Designing an antibody against a Rhabditida DB domain protein

The target is the domain of unknown function DB domain-containing protein from Rhabditida: MTRELDFKNEKINFTTYAQFTNPNYHFRKCCENRQLPDACLSKCHFNSFTKNALQEMFFKNDPCPLEAAADIQYCAAQGKDHRNCCEKAGVGRTIAGEKCLTFCDQRPGNVTRLSWDYVPCYDRFESIKRCFYDEIKAVAIQKFTPQLEDPRYAEEIFK

The starting antibody Fv, numbered sequentially along each chain: VH: QVQLQQSGAELVRAGSSVKMSCKASGYTFTDAAINWVKQRPGQGLEWIGYIYPGDGLASYNEKFKGKTTLTVDRSSSTAYMQLRSLTSEDAAVYFCARQLFVALFYILLGFDSWGQGTTLTVSS VL: DIQMTQTTSSLSASLGDRVTISCRASQDIDKNLNWYQQKPDGTVKLLIYYSNRLQSGVPSRFSGSGSGTDYSLTISNLEHEDIATYFCQQDETLPTTFGGGTKLEIK

In silico complex, binder last:
């Protein structure tokens, strides 16, 4: 260690701060840590994780095996419960009601057997993703802003 | 084999209502949705809505809200469509059709089994 | 609503011919495109789903292709039983919508 800061409280520069507060960094890192095939890593980005990408995996037009879909969704949420955000975003306001909030709870051990009664939740896919993105970003900003060498960048990122 | 058997042809007066049926067999009724489709000459095929027997909830094409009510009877594996306030525009052949869904992958499969159609004629 | 257009309303061909029926969507439907056959007696059968997937029990002379907004159904080696009207359907967005149909006749 060549820096005067202790290992647990090291300051980070703007480039590292921008990376660590980007939800796409955490999404991809989660997929890498779970050892998903290289063919799947391109889907571990909020712009690439789409309904169509899942359809292409299911129909085997994509080399990412469909068995990875659960891990990709887990990593998009960082394995956390986002139901509070989803409720405010109207995810529970479909004909299917509050069962749609199930997609927002990605904690380990919460397995839901999905059936046709979840089809109305389909229209909330992007709203659910937005909640994952926004909450992951907020947590990362709270965690890494104290470590930033020049705290003015925290204000720039929020703008 | 999957089969959807629809009720027979209807001749009904303008202004009244009609209720037609679609009896499913050869599969578990709660595993799939039932869609309803209208066919008039020159208009082709027009989707009315679907109903899922598992929860009894329907989703409608906005064009047909207020005109139609979709229901199911799980004990008889039968779906129903009621049309109200009939006009000459409602005279058509009406089909029911089955559709499967793969929820985790957001896949709606095609309408893979169709009923034979019910012809509705509307008299003045 | 997504409009589906089949510009050819009627098509005449000979037994053994190869025909192609076109379907265009008013916006990208991401291969969520199905093909149906309606026989003269009015019965309807699914042929192709997800642009190019052959439904179980459908002869392999039927095939589908396309992506984005442009799709087609190809019937090779036409047989007399192929006399029918063919409809495309998008199932990307509710309400699901159908093309106007293409009637195929055998000379």
């Amino acid at each position: 260690m060549t820096r005067e800061l202790d290992f647990k409280n090291e300051k980070i520069n703007f480039t590292t701060y921008a990376q660590f507060t980007n939800p796409n960094y955490h999404f991809r890192k989660c997929c890498e840590n779970r050892q998903l095939p290289d063919a799947c890593l391109s889907k571990c980005h909020f712009n690439s994780f789409t309904k169509n990408a899942l359809q292409e995996m299911f129909f085997k037009n994509d080399p990412c095996p469909l068995e990875a879909a659960a891990d990709i969704q887990y990593c998009a949420a960082q394995g956390k419960d986002h139901r509070n955000c989803c409720e405010k975003a109207g995810v529970g306001r479909t004909i299917a009601g509050e069962k749609c909030l199930t997609f927002c709870d990605q904690r380990p051990g919460n397995v839901t057997r999905l059936s046709w009664d979840y089809v109305p939740c389909y229209d909330r896919f992007e709203s659910i993703k937005r909640c994952f993105y926004d909450e992951i970003k907020a947590v990362a900003i709270q965690k890494f802003t104290p470590q930033l060498e020049d705290p003015r960048y925290a204000e720039e990122i929020f703008k | 084999q999957v089969q959807l058997q629809q009720s027979g042809a209807e001749l009904v007066r303008a202004g009244s209502s009609v209720k037609m049926s679609c009896k499913a067999s050869g599969y578990t009724f709660t595993d799939a949705a039932i869609n309803w489709v209208k066919q008039r000459p020159g208009q082709g095929l027009e989707w009315i809505g679907y109903i899922y027997p598992g929860d009894g909830l329907a989703s409608y094409n906005e064009k047909f809200k207020g005109k139609t009510t979709l229901t199911v009877d799980r004990s008889s594996s039968t779906a129903y469509m009621q049309l109200r306030s009939l006009t000459s525009e409602d005279a058509a052949v009406y089909f029911c059709a089955r559709q499967l869904f793969v929820a985790l992958f957001y896949i709606l499969l095609g309408f893979d089994s169709w009923g034979q159609g019910t012809t509705l004629t509307v008299s003045s | 609503d997504i409009q589906m257009t089949q510009t050819t309303s009627s098509l005449s061909a000979s037994l053994g011919d190869r025909v192609t029926i076109s379907c265009r969507a008013s916006q990208d439907i991401d291969k969520n495109l199905n093909w149906y056959q309606q026989k003269p007696d009015g019965t309807v059968k699914l042929l192709i789903y997800y642009s190019n997937r052959l439904q179980s029990g459908v002869p392999s002379r039927f095939s589908g292709s396309g992506s984005g907004t442009d799709y087609s159904l190809t019937i090779s080696n036409l047989e007399h039983e192929d006399i029918a009207t063919y409809f495309c359907q998008q199932d990307e967005t509710l309400p699901t919508t159908f093309g106007g149909g293409t009637k195929l006749e055998i000379k």

All structures here are predicted, and every verdict on binding is computed from them, not measured.

Round 1. What happens with heavy-chain F105L/light-chain R53H? Result: computed binding is about level, and the start remains the working design. In CDR-H3, Phe105 touches target Phe58, Leu66 and Ala69, while the smaller leucine reaches only Leu66. In CDR-L2, histidine stays against target Phe59 but loses arginine's hydrogen bond to that backbone. A new hydrogen bond from light-chain Asp30 to target Asn52 may compensate.

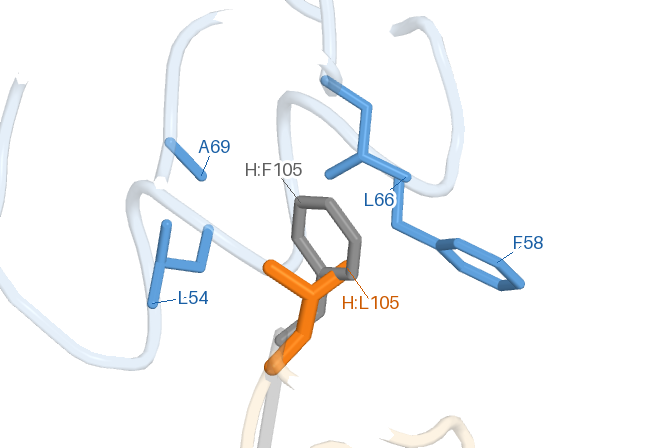
Heavy-chain F105L near target Phe58, Leu66 and Ala69, with the old side chain gray, the new one orange and target residues blue. Dashes in these pictures mark polar contacts in a single prediction; the discussion ignores those that don't recur across predictions.

Round 2. How does light-chain Y50A fare? Result: it ranks far lower and is dropped. This CDR-L2 tyrosine lies against target Gln55 and Phe59 and hydrogen-bonds to Glu56. The variant cannot be placed reliably, plausibly because alanine supplies neither the ring's broad surface nor its hydroxyl.

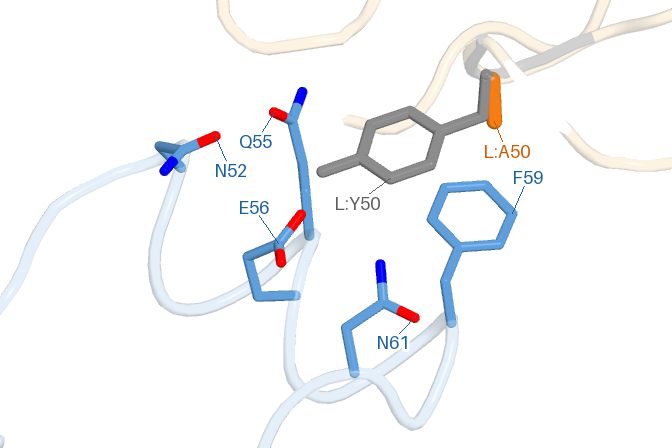
Light-chain Y50A laid onto the earlier pose, near target Gln55, Glu56 and Phe59.

Round 3. What follows from heavy-chain F101K/light-chain Y50K? Result: the pair is computed to be very unfavorable and is discarded. Phe101 in CDR-H3 nestles among target Ser115, Trp116, Val119 and Tyr122, a largely nonpolar setting where a charge would probably be costly. Tyr50 loses its ring too. No dependable pose emerges, and the blame cannot be divided.

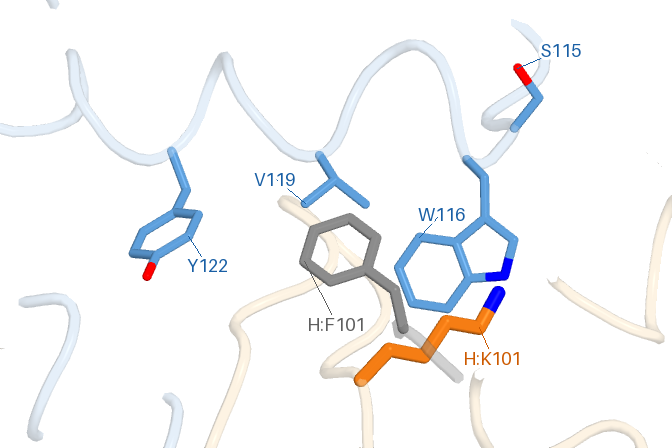
Heavy-chain F101K near target Ser115, Trp116, Val119 and Tyr122.

Round 4. Where does light-chain Y49G/Y50L lead? Result: computed binding goes far down, so the start stays. Framework Tyr49 and its neighbor Tyr50 both cover target Phe59. Glycine has no side chain, and leucine cannot hydrogen-bond to target Glu56. The new pose is uncertain, but stripping both rings probably leaves this patch poorly matched.

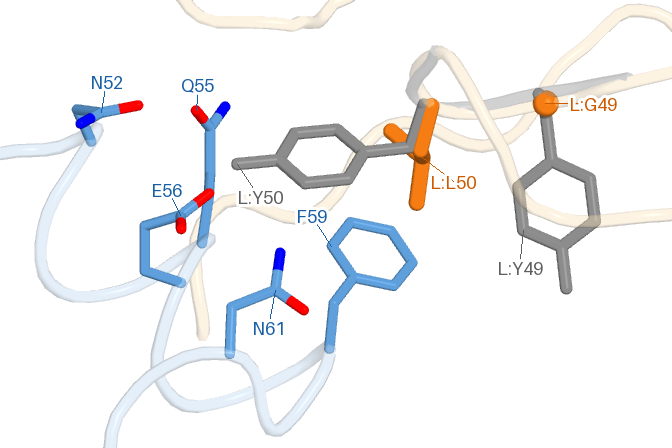
Light-chain Y49G/Y50L laid onto the earlier pose, near target Gln55, Glu56 and Phe59.

Round 5. What comes of heavy-chain Y52L/I107L? Result: this variant is expected to be a stronger binder and becomes the working design. In CDR-H2, Tyr52 touches target Trp116 and Asp117, whereas leucine touches Trp116 and Pro120. In CDR-H3, Leu107 keeps isoleucine's partners, target Gln55, Phe58 and Phe59. A better nonpolar fit is plausible, though neither replacement is tested alone.

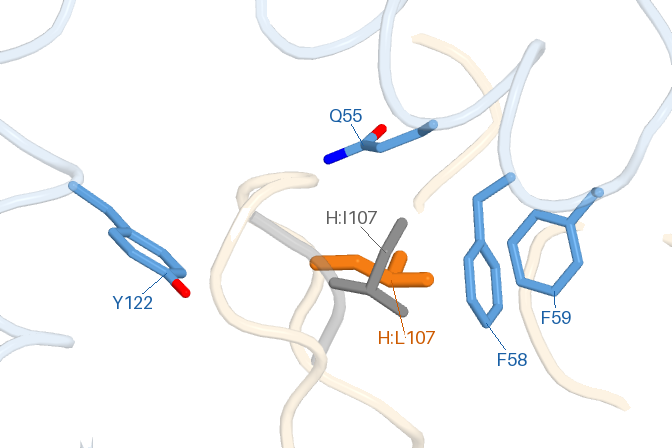
Heavy-chain I107L near target Gln55, Phe58 and Phe59.

Round 6. What does heavy-chain Q99F do? Result: it is expected to hurt greatly and is left behind. Gln99 in CDR-H3 rests against target Trp116 and shares a hydrogen bond with it involving the backbone. With phenylalanine the pose is unreliable, perhaps because a rigid, nonpolar ring crowds the tryptophan or disturbs that bond.

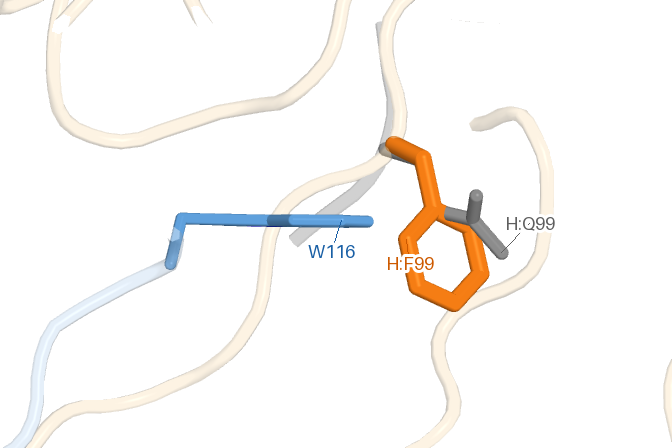
Heavy-chain Q99F laid onto the earlier pose, near target Trp116.

Round 7. How about heavy-chain D31S/light-chain Y50F? Result: the pair ranks lower and is not kept. In CDR-H1, Asp31 only grazes target Trp116, while serine gains a backbone hydrogen bond to it. Phe50 preserves the ring's contacts but loses the hydrogen bonds that Tyr50 now makes to target Asn52 and Glu56. The missing hydroxyl is a likely cause, although the two effects are not separated.

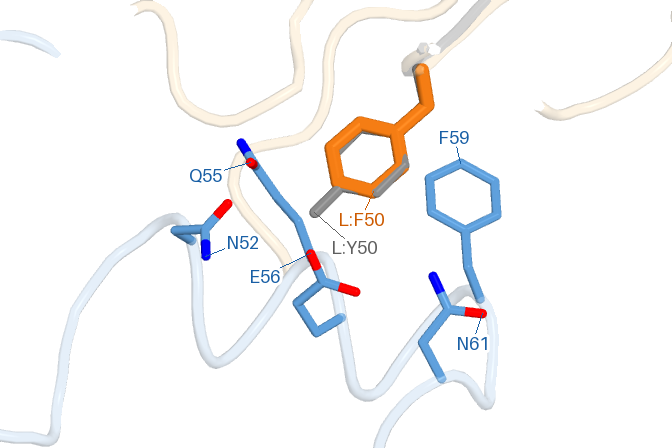
Light-chain Y50F near target Asn52, Gln55, Glu56 and Phe59.

Round 8. What is the effect of heavy-chain L57W/light-chain D30N? Result: computed binding goes down, and the working design stands. Tryptophan in CDR-H2 adds target Ala96 to leucine's contact with Ile95. Asparagine in CDR-L1 stays beside target Asn52 and adds a backbone hydrogen bond. Yet heavy-chain Ala103 loses target Leu114 and Tyr122, and heavy-chain Phe105 loses Phe58. The local gains may come at the expense of CDR-H3's fit.

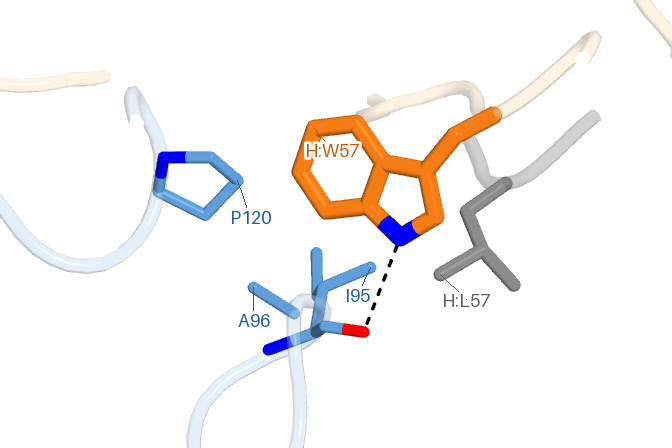
Heavy-chain L57W near target Ile95 and Ala96.

Round 9. What should we expect from light-chain R53K? Result: it ranks far higher and becomes the working design. Both residues are positive and touch target Phe59, so the local contact does not explain the gain. Across the interface, heavy-chain Leu52 takes over target Ile95 from Leu57, Pro53 meets target Trp116, and Gly54 forms a backbone hydrogen bond to target Asp117. CDR-H2 may simply sit better.

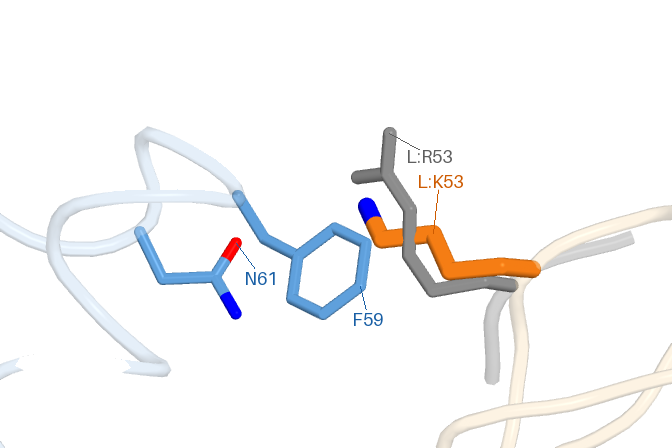
Light-chain R53K near target Phe59 and Asn61.

Round 10. How does light-chain Y49P turn out? Result: it is computed to be unfavorable, and Tyr49 stays. Proline gives up the ring's contact with target Phe59, finds no lasting partner and may strain the framework. Heavy-chain Ala33 and Tyr50 also lose target Trp116, suggesting a wider shift.

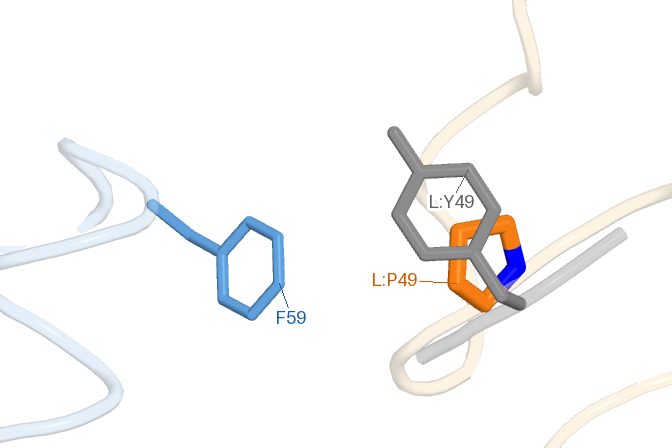
Light-chain Y49P near target Phe59.

Round 11. What happens with light-chain K53N? Result: a much weaker binder is expected, so lysine stays. The shorter, neutral asparagine still touches target Phe59, leaving no clear local explanation. Farther away, heavy-chain Tyr50 loses target Trp116, and Leu52 loses target Ile95 and Asp117. CDR-H2 appears less well seated in this variant.

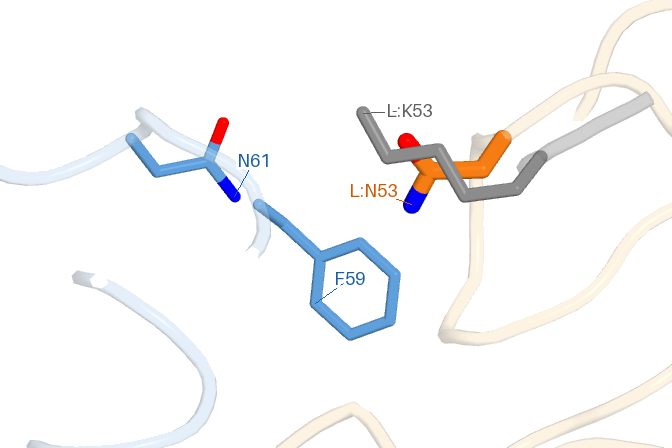
Light-chain K53N near target Phe59 and Asn61.

Round 12. Where does heavy-chain L52F/light-chain Y50W take us? Result: the pair ranks far lower and is set aside. Phe52 keeps target Trp116 and Asp117 but loses Ile95 and Pro120, and the salt bridge from heavy-chain Asp55 to target Lys99 disappears. Trp50 covers the same residues as tyrosine without hydrogen-bonding to target Asn52 or Glu56. Either bulkier side chain could be responsible.

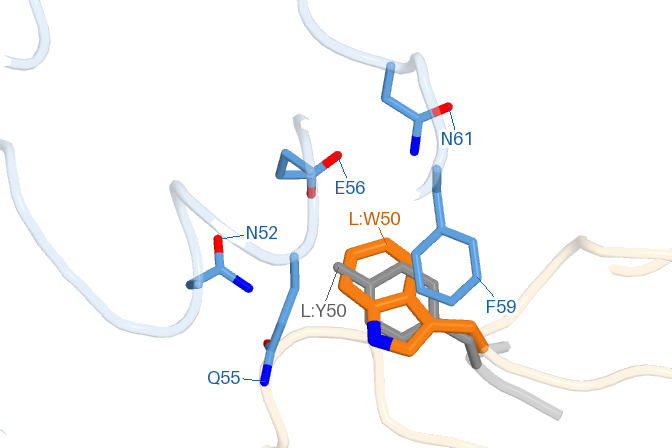
Light-chain Y50W near target Asn52, Gln55, Glu56 and Phe59.

Round 13. What comes of heavy-chain A103P/light-chain K53N? Result: computed binding goes up, and both replacements enter the working design. Pro103 in CDR-H3 keeps alanine's contact with target Leu114 but loses a backbone hydrogen bond to Tyr122. Heavy-chain Phe101 now reaches Leu114 too, while Asn53 still touches target Phe59. Since K53N alone ranks far lower, proline accounts for the recovery, perhaps by stiffening the loop in a suitable shape.

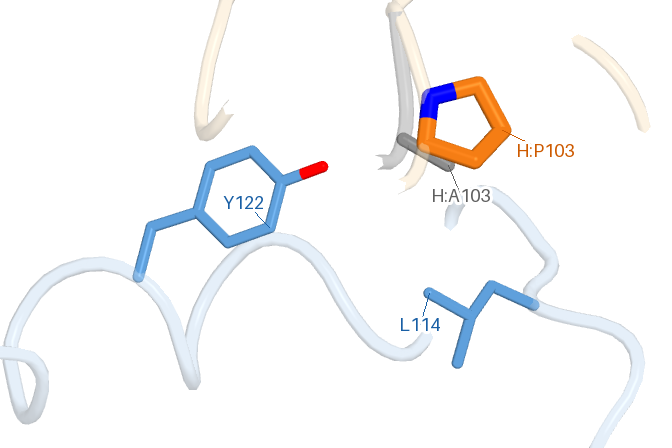
Heavy-chain A103P near target Leu114 and Tyr122.

Round 14. How does heavy-chain T30S/A33I fare? Result: this CDR-H1 pair is expected to hurt and is not adopted. Serine, like threonine, only brushes target Trp116. Ala33 sits against that tryptophan, whereas isoleucine meets target Val119 instead. Heavy-chain Tyr50 also loses Trp116, and Gly54 loses its bond to target Asp117. Crowding by isoleucine is plausible, but not isolated.

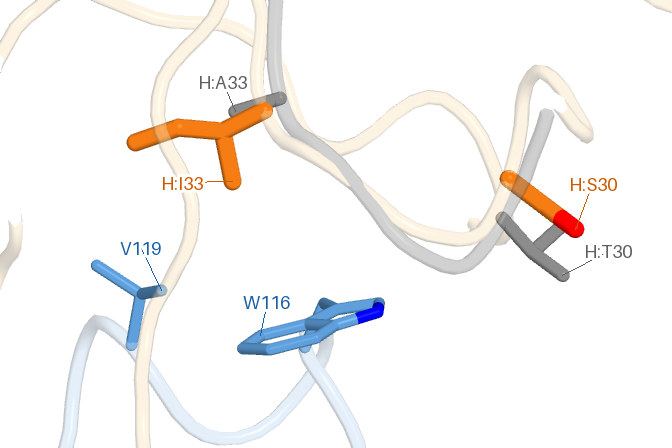
Heavy-chain T30S/A33I near target Trp116 and Val119.

The best design comes from round 13, carries heavy-chain Y52L/A103P/I107L and light-chain R53N, and ranks far above the start with a confidently predicted interface: VH: QVQLQQSGAELVRAGSSVKMSCKASGYTFTDAAINWVKQRPGQGLEWIGYILPGDGLASYNEKFKGKTTLTVDRSSSTAYMQLRSLTSEDAAVYFCARQLFVPLFYLLLGFDSWGQGTTLTVSS VL: DIQMTQTTSSLSASLGDRVTISCRASQDIDKNLNWYQQKPDGTVKLLIYYSNNLQSGVPSRFSGSGSGTDYSLTISNLEHEDIATYFCQQDETLPTTFGGGTKLEIK

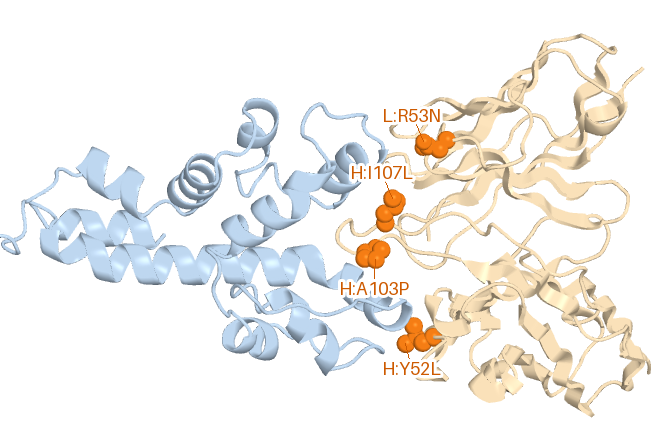
The final complex, with the target pale blue, the binder pale orange and side chains that differ from the start as orange spheres.

What does this target want? Around its Trp116, the predictions favor a close fit from heavy-chain residues: small Ala33, polar Gln99, aromatic Tyr50 and Phe101, and aliphatic Leu52 and Leu108. Nearby, heavy-chain Asp55 pairs with target Lys99, and Pro103 meets target Leu114. The helical surface around target Leu54, Phe58 and Phe59 takes hydrophobic heavy-chain Phe105, Tyr106 and Leu107.

On the light chain, the predictions favor rings at 49 and 50 against target Phe59, with Tyr50's hydroxyl reaching target Asn52 and Glu56, and positive Lys31 beside Glu56. Position 53 depends on context: lysine beats arginine, while asparagine ranks well only alongside heavy-chain Pro103. Avoid replacing either light-chain tyrosine, and be wary of added bulk or charge around target Trp116.